# Editing an antibody against an Acinetobacter HPt protein

A methionine lay at the heart of this site, a greasy side chain on a largely helical surface rich in acidic residues. The target was an HPt domain-containing protein from the Acinetobacter calcoaceticus/baumannii complex, and the binder was an antibody Fv. Every structure and outcome here was computed, not measured.

Target sequence: MYKDFIINQIESSIKNMEDALSLDSKFNQQRQLNETMHYAKGLVTGLGLANVIDLNEYKMYIEDISDQHSALLEKIASNVLGKV

Starting antibody: VH: QVQLQQSDAELVKPGASVKISCKASGYGVNVSFMHWVKQKPEQGLEWIGYINITRGKAKYNEKFKGKATLTADKSSSTAYMQLNSLTSEDSAVYFCKMNTYGYWGQGTTLTVSS VL: DIVMTQSQKFMSTSLGNRVSVTCKASQNINRYVAWFQQKPGQSPKTLIYSASNRHSGVPDRFTGSGSGTDFTLTINNVQSEDLAEYFCQQSSDFPLTFGGGTKLEIK

In silico complex, binder last:
Amino acid sequence: MYKDFIINQIESSIKNMEDALSLDSKFNQQRQLNETMHYAKGLVTGLGLANVIDLNEYKMYIEDISDQHSALLEKIASNVLGKV
Amino acid sequence: QVQLQQSDAELVKPGASVKISCKASGYGVNVSFMHWVKQKPEQGLEWIGYINITRGKAKYNEKFKGKATLTADKSSSTAYMQLNSLTSEDSAVYFCKMNTYGYWGQGTTLTVSS
Amino acid sequence: DIVMTQSQKFMSTSLGNRVSVTCKASQNINRYVAWFQQKPGQSPKTLIYSASNRHSGVPDRFTGSGSGTDFTLTINNVQSEDLAEYFCQQSSDFPLTFGGGTKLEIK
């Protein structure tokens, strides 16, 4: 069953949100964070509508994406003095 | 093939605490969520909660808040459940379960006896 | 909490027969139901998810059906290894909840 591959894609999309921290400005970091968040939400929503994941899995991943976004946004805010 | 290996059966006294482990292994395993389920022979199955192994955040059934504490070690793909202030009502078989793959651990029998 | 009711605690059948295990939800849960098989002394095994999708390795004689509040697990051509307890579980809202189980026996 290819569900393992699908789960790996979801997890990768959530982890990719961290890539925003490597960018050179707070504006670029927030932009990238929002773009990767929306990609991850879009992937999870599409898989839910296609019945590849069930409703509890959908809810769990949406919550995970929201938590990751909040944590990374806080890191971006606390890092205001360090980036060039 | 995914496998969930749980720690051994426990015999403990009332008032004690116990920590049950569940290690995920196997080809292609990417464990993100681990659920915990309680089974008493005469009462069926109760969902305790889940933990996000990657980020360490847990969600609990309200009935088990304060009783159960879920933690994880992402480097070893291991989830843990600690049960506190044990009473005879906590005697049961406890299962871990990967929601995303539908695999169940073998179960850990907890016996609370004075 | 969403209550899942399996009204029959026990069912008896003969090899080769068709049996249906039913499960009723206390509210509309769309298709967000799973079915598990638990043989004596073993952990549960996932049979069906999303009401009708067979889990990997599950024989095609197991079929799931229903939506809304009424769900059915049908076992065609019952085999000796099908003697087990069967549970439904809703996956629509937290807390996740299980039916009380139905024990299938052969006579």
């Amino acid at each position: 069953m290819y569900k393992d591959f699908i789960i790996n894609q979801i997890e990768s999309s959530i982890k990719n949100m961290e890539d925003a921290l490597s960018l050179d400005s707070k504006f670029n970091q927030q932009r990238q964070l929002n773009e990767t968040m929306h990609y991850a939400k879009g992937l999870v929503t599409g898989l839910g509508l296609a019945n590849v994941i069930d409703l509890n899995e959908y809810k769990m991943y949406i919550e995970d994406i929201s938590d990751q976004h909040s944590a990374l946004l806080e890191k971006i805010a606390s890092n205001v003095l360090g980036k060039v | 093939q995914v496998q969930l290996q749980q720690s051994d059966a426990e015999l403990v006294k009332p008032g004690a605490s116990v920590k049950i482990s569940c290690k995920a292994s196997g080809y292609g395993v990417n464990v993100s969520f681990m659920h915990w389920v309680k089974q008493k022979p005469e009462q069926g199955l109760e969902w305790i909660g889940y933990i996000n192994i990657t980020r360490g955040k847990a969600k609990y059934n309200e009935k088990f808040k304060g009783k159960a504490t879920l933690t994880a070690d992402k480097s070893s793909s291991t989830a843990y459940m600690q049960l506190n202030s044990l009473t005879s009502e906590d005697s049961a078989v406890y299962f871990c379960k990967m929601n995303t793959y539908g695999y169940w651990g073998q179960g850990t029998t907890l016996t609370v006896s004075s | 909490d969403i209550v899942m009711t399996q009204s029959q605690k026990f069912m008896s059948t003969s090899l080769g027969n068709r049996v249906s295990v039913t499960c009723k939800a206390s509210q509309n849960i769309n298709r967000y139901v799973a079915w598990f098989q638990q043989k004596p002394g073993q952990s549960p095994k996932t049979l069906i998810y999303s009401a009708s999708n067979r889990h990997s390795g599950v024989p095609d004689r197991f079929t799931g059906s229903g939506s809304g509040t009424d769900f059915t697990l049908t076992i065609n051509n019952v085999q000796s290894e099908d003697l087990a307890e069967y549970f439904c579980q809703q996956s629509s809202d937290f807390p996740l909840t299980f039916g009380g189980g139905t024990k299938l026996e052969i006579k």

Numbering runs sequentially along each chain. Antibody residues are marked heavy or light, and all others belong to the target. At the start, heavy Phe33, His35 and Tyr50 and light Phe94 surrounded that methionine, Met60, while basic residues in CDR-H2 paired with nearby carboxylates. Each mutant was compared with the baseline, the best design up to that point.

## 1. Heavy Tyr50 to Glu, light Leu96 to Ile

This pair gave a large predicted loss, with no reliable pose. Heavy Tyr50 had rested against Met60 and hydrogen bonded to Glu63, whereas light Leu96 only grazed Asn56. Glutamate would remove the ring and bring negative charge near Glu63, a plausible cause, though neither edit was tested alone.

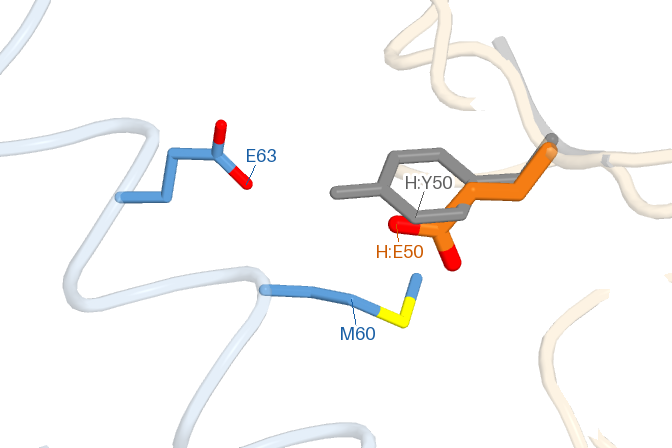
Heavy Tyr50 to Glu, overlaid on the baseline pose by Met60 and Glu63, with the old side chain gray, the new one orange and target residues blue. These views use one predicted model apiece and draw its polar contacts as dashes; some don't hold up in repeat predictions, and the text doesn't count them.

## 2. Heavy Arg55 to Tyr, light Ser50 to Arg

The mutant ranked far lower and could not be docked convincingly. Heavy Arg55 had formed salt bridges with Glu11 and Asp64, which tyrosine cannot make. Light Ser50 had just brushed Asn51 and Asp54, where arginine might have been too bulky. Either edit could have been responsible.

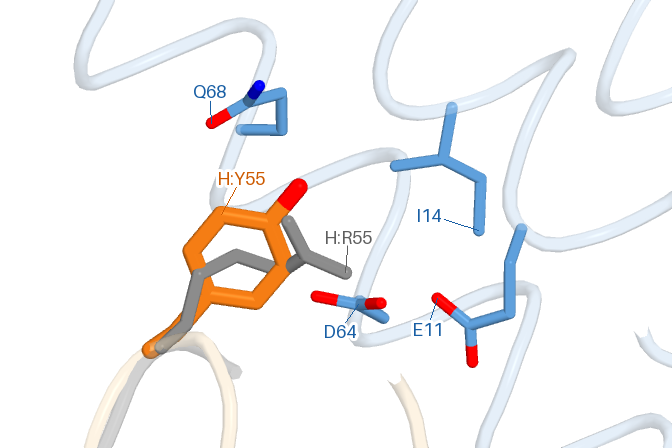
Heavy Arg55 to Tyr, overlaid on the baseline pose near Glu11, Asp64 and Gln68.

## 3. Heavy Tyr50 to Lys, heavy Tyr101 to Val

The result was a large predicted loss, again without a trustworthy pose. Lysine should suit Glu63 in charge, but offers no ring to cover Met60. With both charges faring badly at heavy position 50, lost aromatic packing seemed the likelier explanation. Heavy Tyr101 had only skimmed Lys3, although its replacement may have contributed.

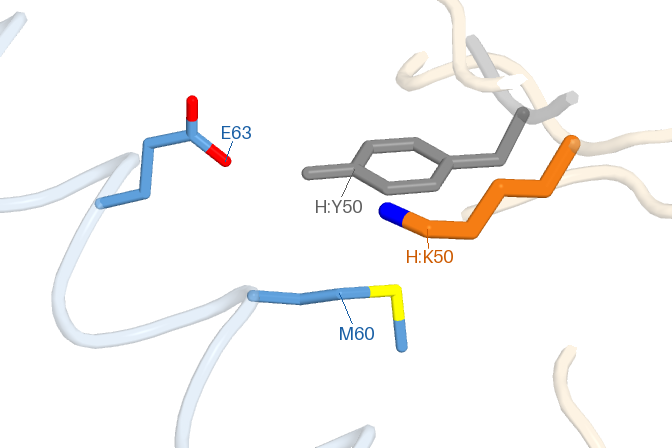
Heavy Tyr50 to Lys beside Met60 and Glu63.

## 4. Heavy Tyr101 to Asp

This edit left the ranking essentially unchanged. A faint contact with Lys3 gave way to a like charge near Asp4. Elsewhere, heavy Arg55 traded Glu11 for Gln68, and heavy Ser32 lost its hydrogen bond to Tyr61. This edge of the interface appeared tolerant, and the baseline stayed.

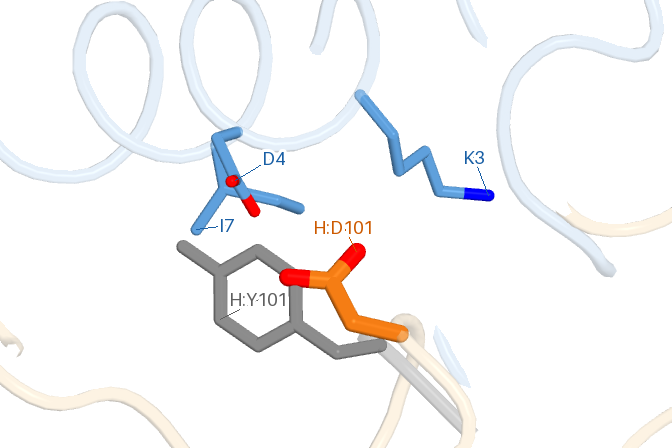
Heavy Tyr101 to Asp near Lys3, Asp4 and Ile7.

## 5. Heavy Phe33 to Ser, light Ser56 to Arg

These edits ranked far lower, leaving the pose unresolved. Heavy Phe33 had lain against Met60 and Tyr61, a hydrophobic surface that a small polar serine would leave uncovered. Light Ser56 had hardly reached Met1, so the missing ring was the stronger suspect.

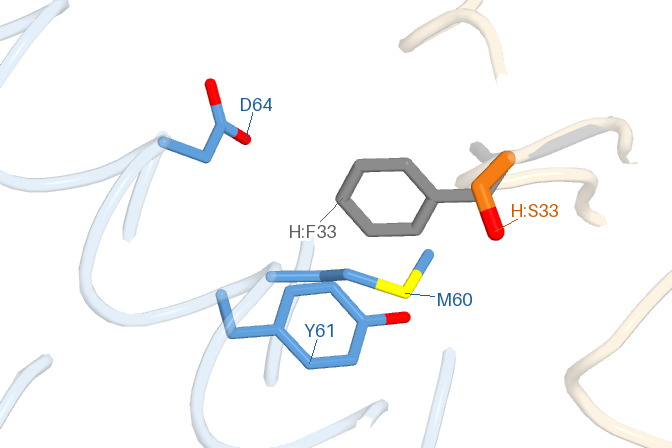
Heavy Phe33 to Ser, overlaid on the baseline pose by Met60, Tyr61 and Asp64.

## 6. Light Arg31 to Tyr, light Phe94 to Arg

There was no clear predicted gain or loss. Light position 94 exchanged packing against Lys59 and Met60 for a salt bridge with Glu63, and heavy Asn99 picked up contact with Met60, perhaps compensating. Light position 31 lost its marginal touch on Asn51. Neither edit was kept.

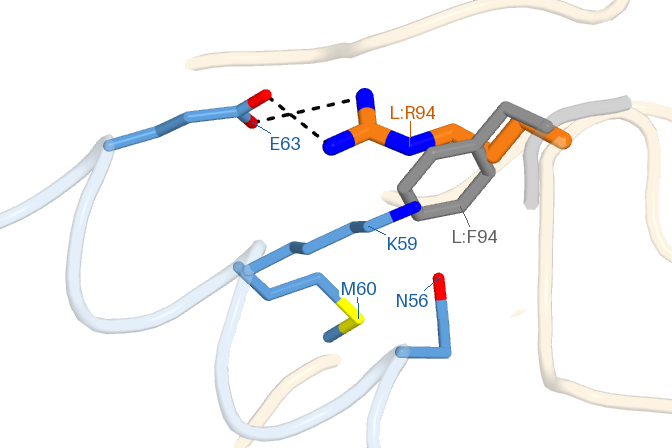
Light Phe94 to Arg among Asn56, Lys59, Met60 and Glu63.

## 7. Heavy Asn30 to Thr, heavy Arg55 to Asn

A large predicted loss followed, and no dependable pose emerged. Heavy Asn30 had hydrogen bonded to Asn8 and leaned on Glu11, while heavy Arg55 bridged Glu11 and Asp64. Shortening both may have released that side of the site, but their shares could not be separated.

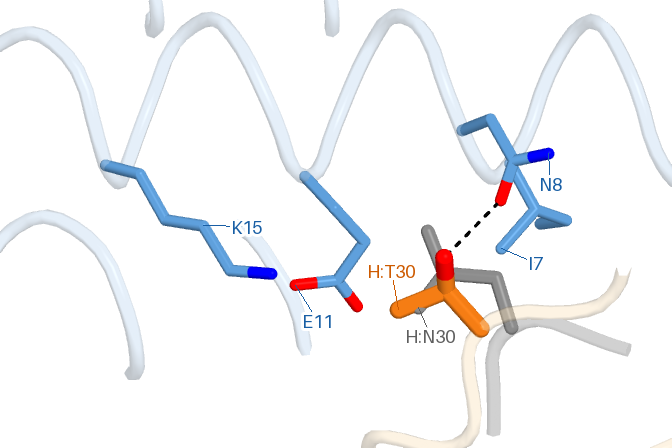
Heavy Asn30 to Thr near Ile7, Asn8, Glu11 and Lys15.

## 8. Heavy Val29 to Leu, light His55 to Tyr

This mutant ranked higher and became the baseline. Neither original residue had held a steady contact, nor did heavy Leu29. Light Tyr55, however, lay against Lys3 and hydrogen bonded to Asp4, a good use of a longer ring tipped with a hydroxyl.

The pose also shifted. Heavy Thr100 met Glu57, heavy Arg55 left Glu11 for Gln68, and heavy Ser32 let go of Tyr61. The tyrosine offered the more visible explanation, but the leucine may have helped indirectly.

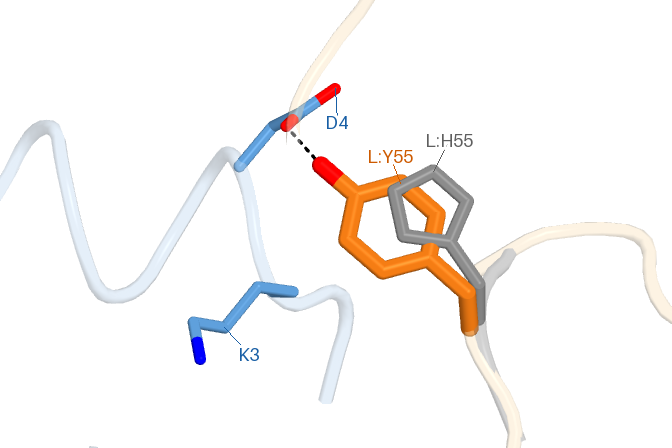
Light His55 to Tyr by Lys3 and Asp4, with the old binder overlaid on the new pose.

## 9. Heavy Tyr101 to Asn

The ranking held level, so the edit was dropped. In the shifted pose, heavy Tyr101 had hydrogen bonded to Asp54 and packed against Asp54 and Glu57. Asparagine kept the bond without the packing, suggesting that the ring was dispensable. At Asn56, a hydrogen bond from the light Asp93 backbone replaced one from heavy Thr100.

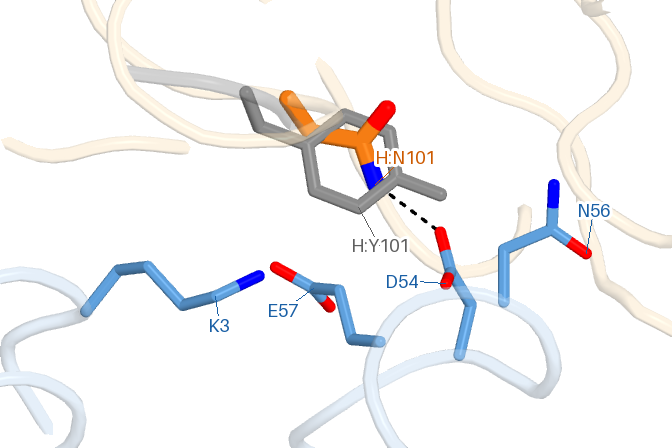
Heavy Tyr101 to Asn near Lys3, Asp54, Asn56 and Glu57.

## 10. Light Ser91 to Gly

This edit produced a large predicted gain and was carried forward. Serine had pressed against Asp54 while its backbone bonded to that of Asn56. Glycine gave up the packing, kept the bond and added another from its backbone to Asn56. With no side chain and more backbone freedom, it probably let CDR-L3 settle more comfortably against the target.

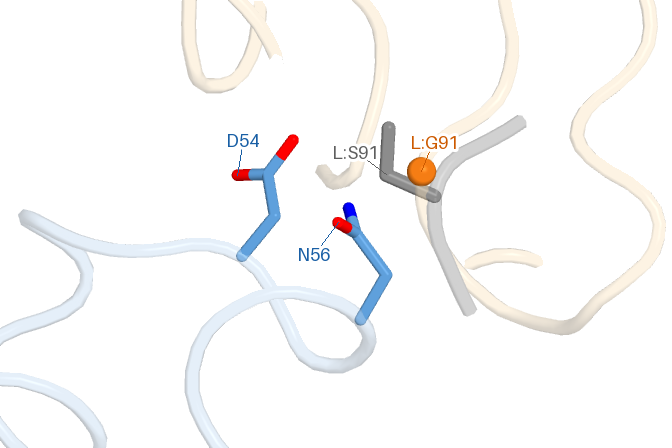
Light Ser91 to Gly beside Asp54 and Asn56.

## 11. Heavy Asn99 to Arg, light Ser92 to Thr

The pair ranked about even with the baseline and was not kept. Heavy Asn99 had only grazed Ile7, Glu11 and Tyr61. Arginine packed against Ile7, hydrogen bonded to Asn8 and formed a salt bridge with Glu11, though heavy Ser32 lost its packing there. Light Thr92 added a backbone hydrogen bond to Lys59. The cost of stripping water from polar groups may have offset these additions.

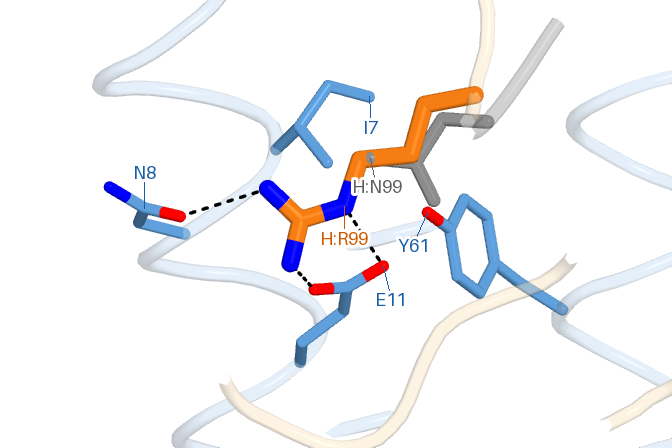
Heavy Asn99 to Arg among Ile7, Asn8, Glu11 and Tyr61.

## 12. Heavy Arg55 to Ser

The predicted standing barely moved, and arginine stayed. Serine gave up the salt bridge with Asp64 and the contacts with Asp67 and Gln68, while heavy Lys57 moved against Asp67. The arginine thus looked optional in this baseline. The earlier losses involving it may have reflected the partner edits, the particular replacements or the older pose.

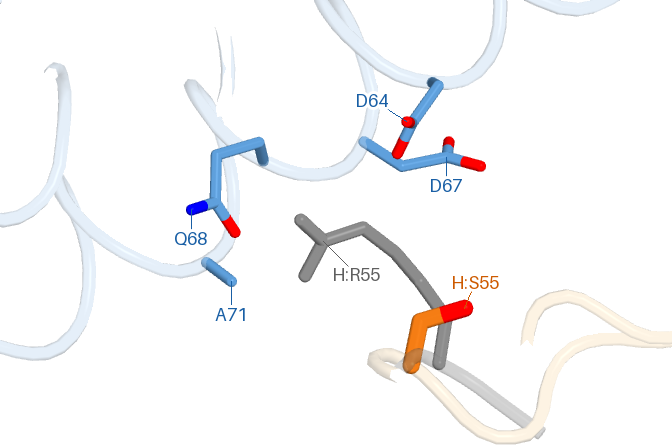
Heavy Arg55 to Ser near Asp64, Asp67 and Gln68.

## 13. Heavy Phe33 to Val, light Leu96 to Gln

This combination ranked lower. Valine still touched Met60 but fell short of Tyr61 and Asp64, and both heavy His35 and light Phe94 lost their packing on Met60. Light Gln96 barely reached Asn56, where leucine had packed. As with serine, shrinking heavy Phe33 plausibly uncovered the hydrophobic patch, though the light edit could have shared the blame.

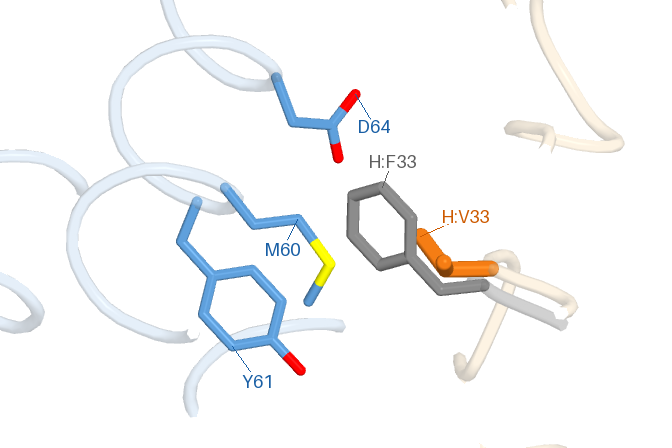
Heavy Phe33 to Val by Met60, Tyr61 and Asp64.

## 14. Light Ser92 to Thr, light Leu96 to Asp

The prediction was a tie, leaving the baseline in place. Light Thr92 again turned a glancing contact into a backbone bond with Lys59, and light Asp96 replaced packing on Asn56 with a hydrogen bond. Light Gly91 swapped its added Asn56 bond for one to the Leu55 backbone, hinting that glycine's advantage did not depend on that particular bond.

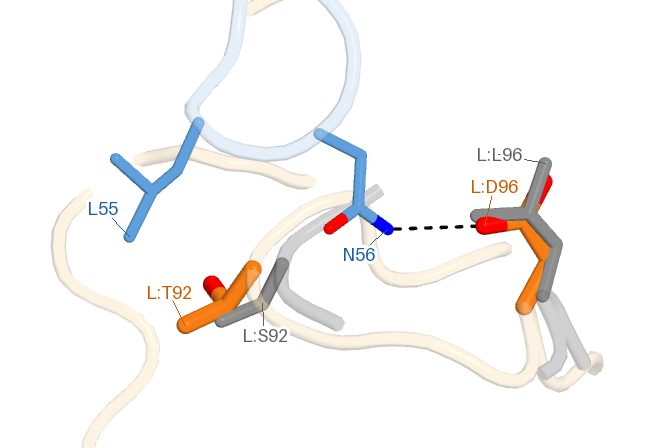
Light Ser92 to Thr and light Leu96 to Asp near Leu55 and Asn56.

## 15. Heavy Thr54 to Asn, heavy Asn99 to Tyr

These edits brought a predicted gain, and both were kept. Heavy position 54 made no steady contact before or after. Heavy Tyr99 replaced asparagine's faint contacts by packing against Asp54, Asn56, Glu57 and Met60, and took over the Asp54 hydrogen bond from heavy Tyr101. Heavy Thr100 settled onto Ile7 and Tyr61, while heavy His35 left Met60. Unlike arginine, which had reached toward Glu11, the ring filled space beside the methionine. That probably explained the gain, although it was not tested alone.

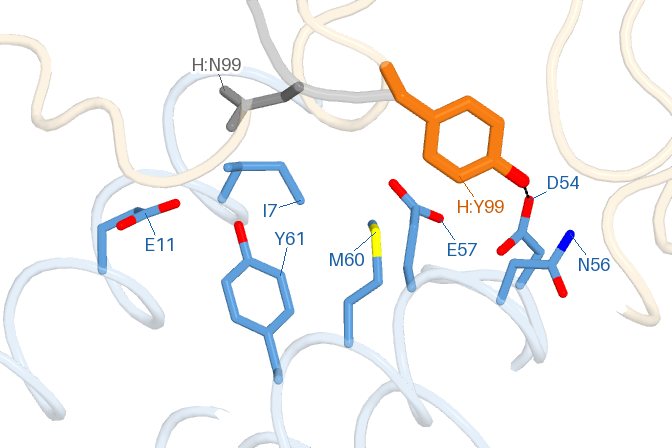
Heavy Asn99 to Tyr among Asp54, Asn56, Glu57 and Met60.

## What the predictions favored

The best design was mutant 15, carrying heavy Leu29, Asn54 and Tyr99 with light Tyr55 and Gly91. It ranked far higher than the start, with a confidently predicted interface.

Final antibody: VH: QVQLQQSDAELVKPGASVKISCKASGYGLNVSFMHWVKQKPEQGLEWIGYININRGKAKYNEKFKGKATLTADKSSSTAYMQLNSLTSEDSAVYFCKMYTYGYWGQGTTLTVSS VL: DIVMTQSQKFMSTSLGNRVSVTCKASQNINRYVAWFQQKPGQSPKTLIYSASNRYSGVPDRFTGSGSGTDFTLTINNVQSEDLAEYFCQQGSDFPLTFGGGTKLEIK

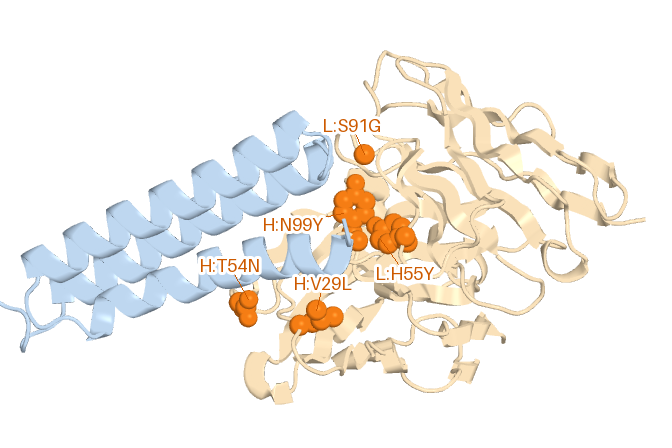
The final complex, with the target pale blue, the binder pale orange and side chains changed from the start as orange spheres.

The predictions favored aromatic cover for Met60 from heavy positions 33, 50 and 99, with heavy Phe33 also reaching Tyr61. They favored glycine at light 91, where the backbone met Leu55 and Asn56, and probably tyrosine at light 55 against Lys3. Polar residues completed the rim, with heavy Asn30 bonding to Asn8 and heavy Lys57 pairing with Glu63 and Asp67. Only the glycine's benefit was isolated by a single edit.

Heavy 101, light 92 and, in the later pose, heavy 55 tolerated substitution, and new salt bridges brought no clear predicted gain. The changes to avoid were small side chains at heavy 33, charged ones at heavy 50, and shortening heavy Asn30 and Arg55 together.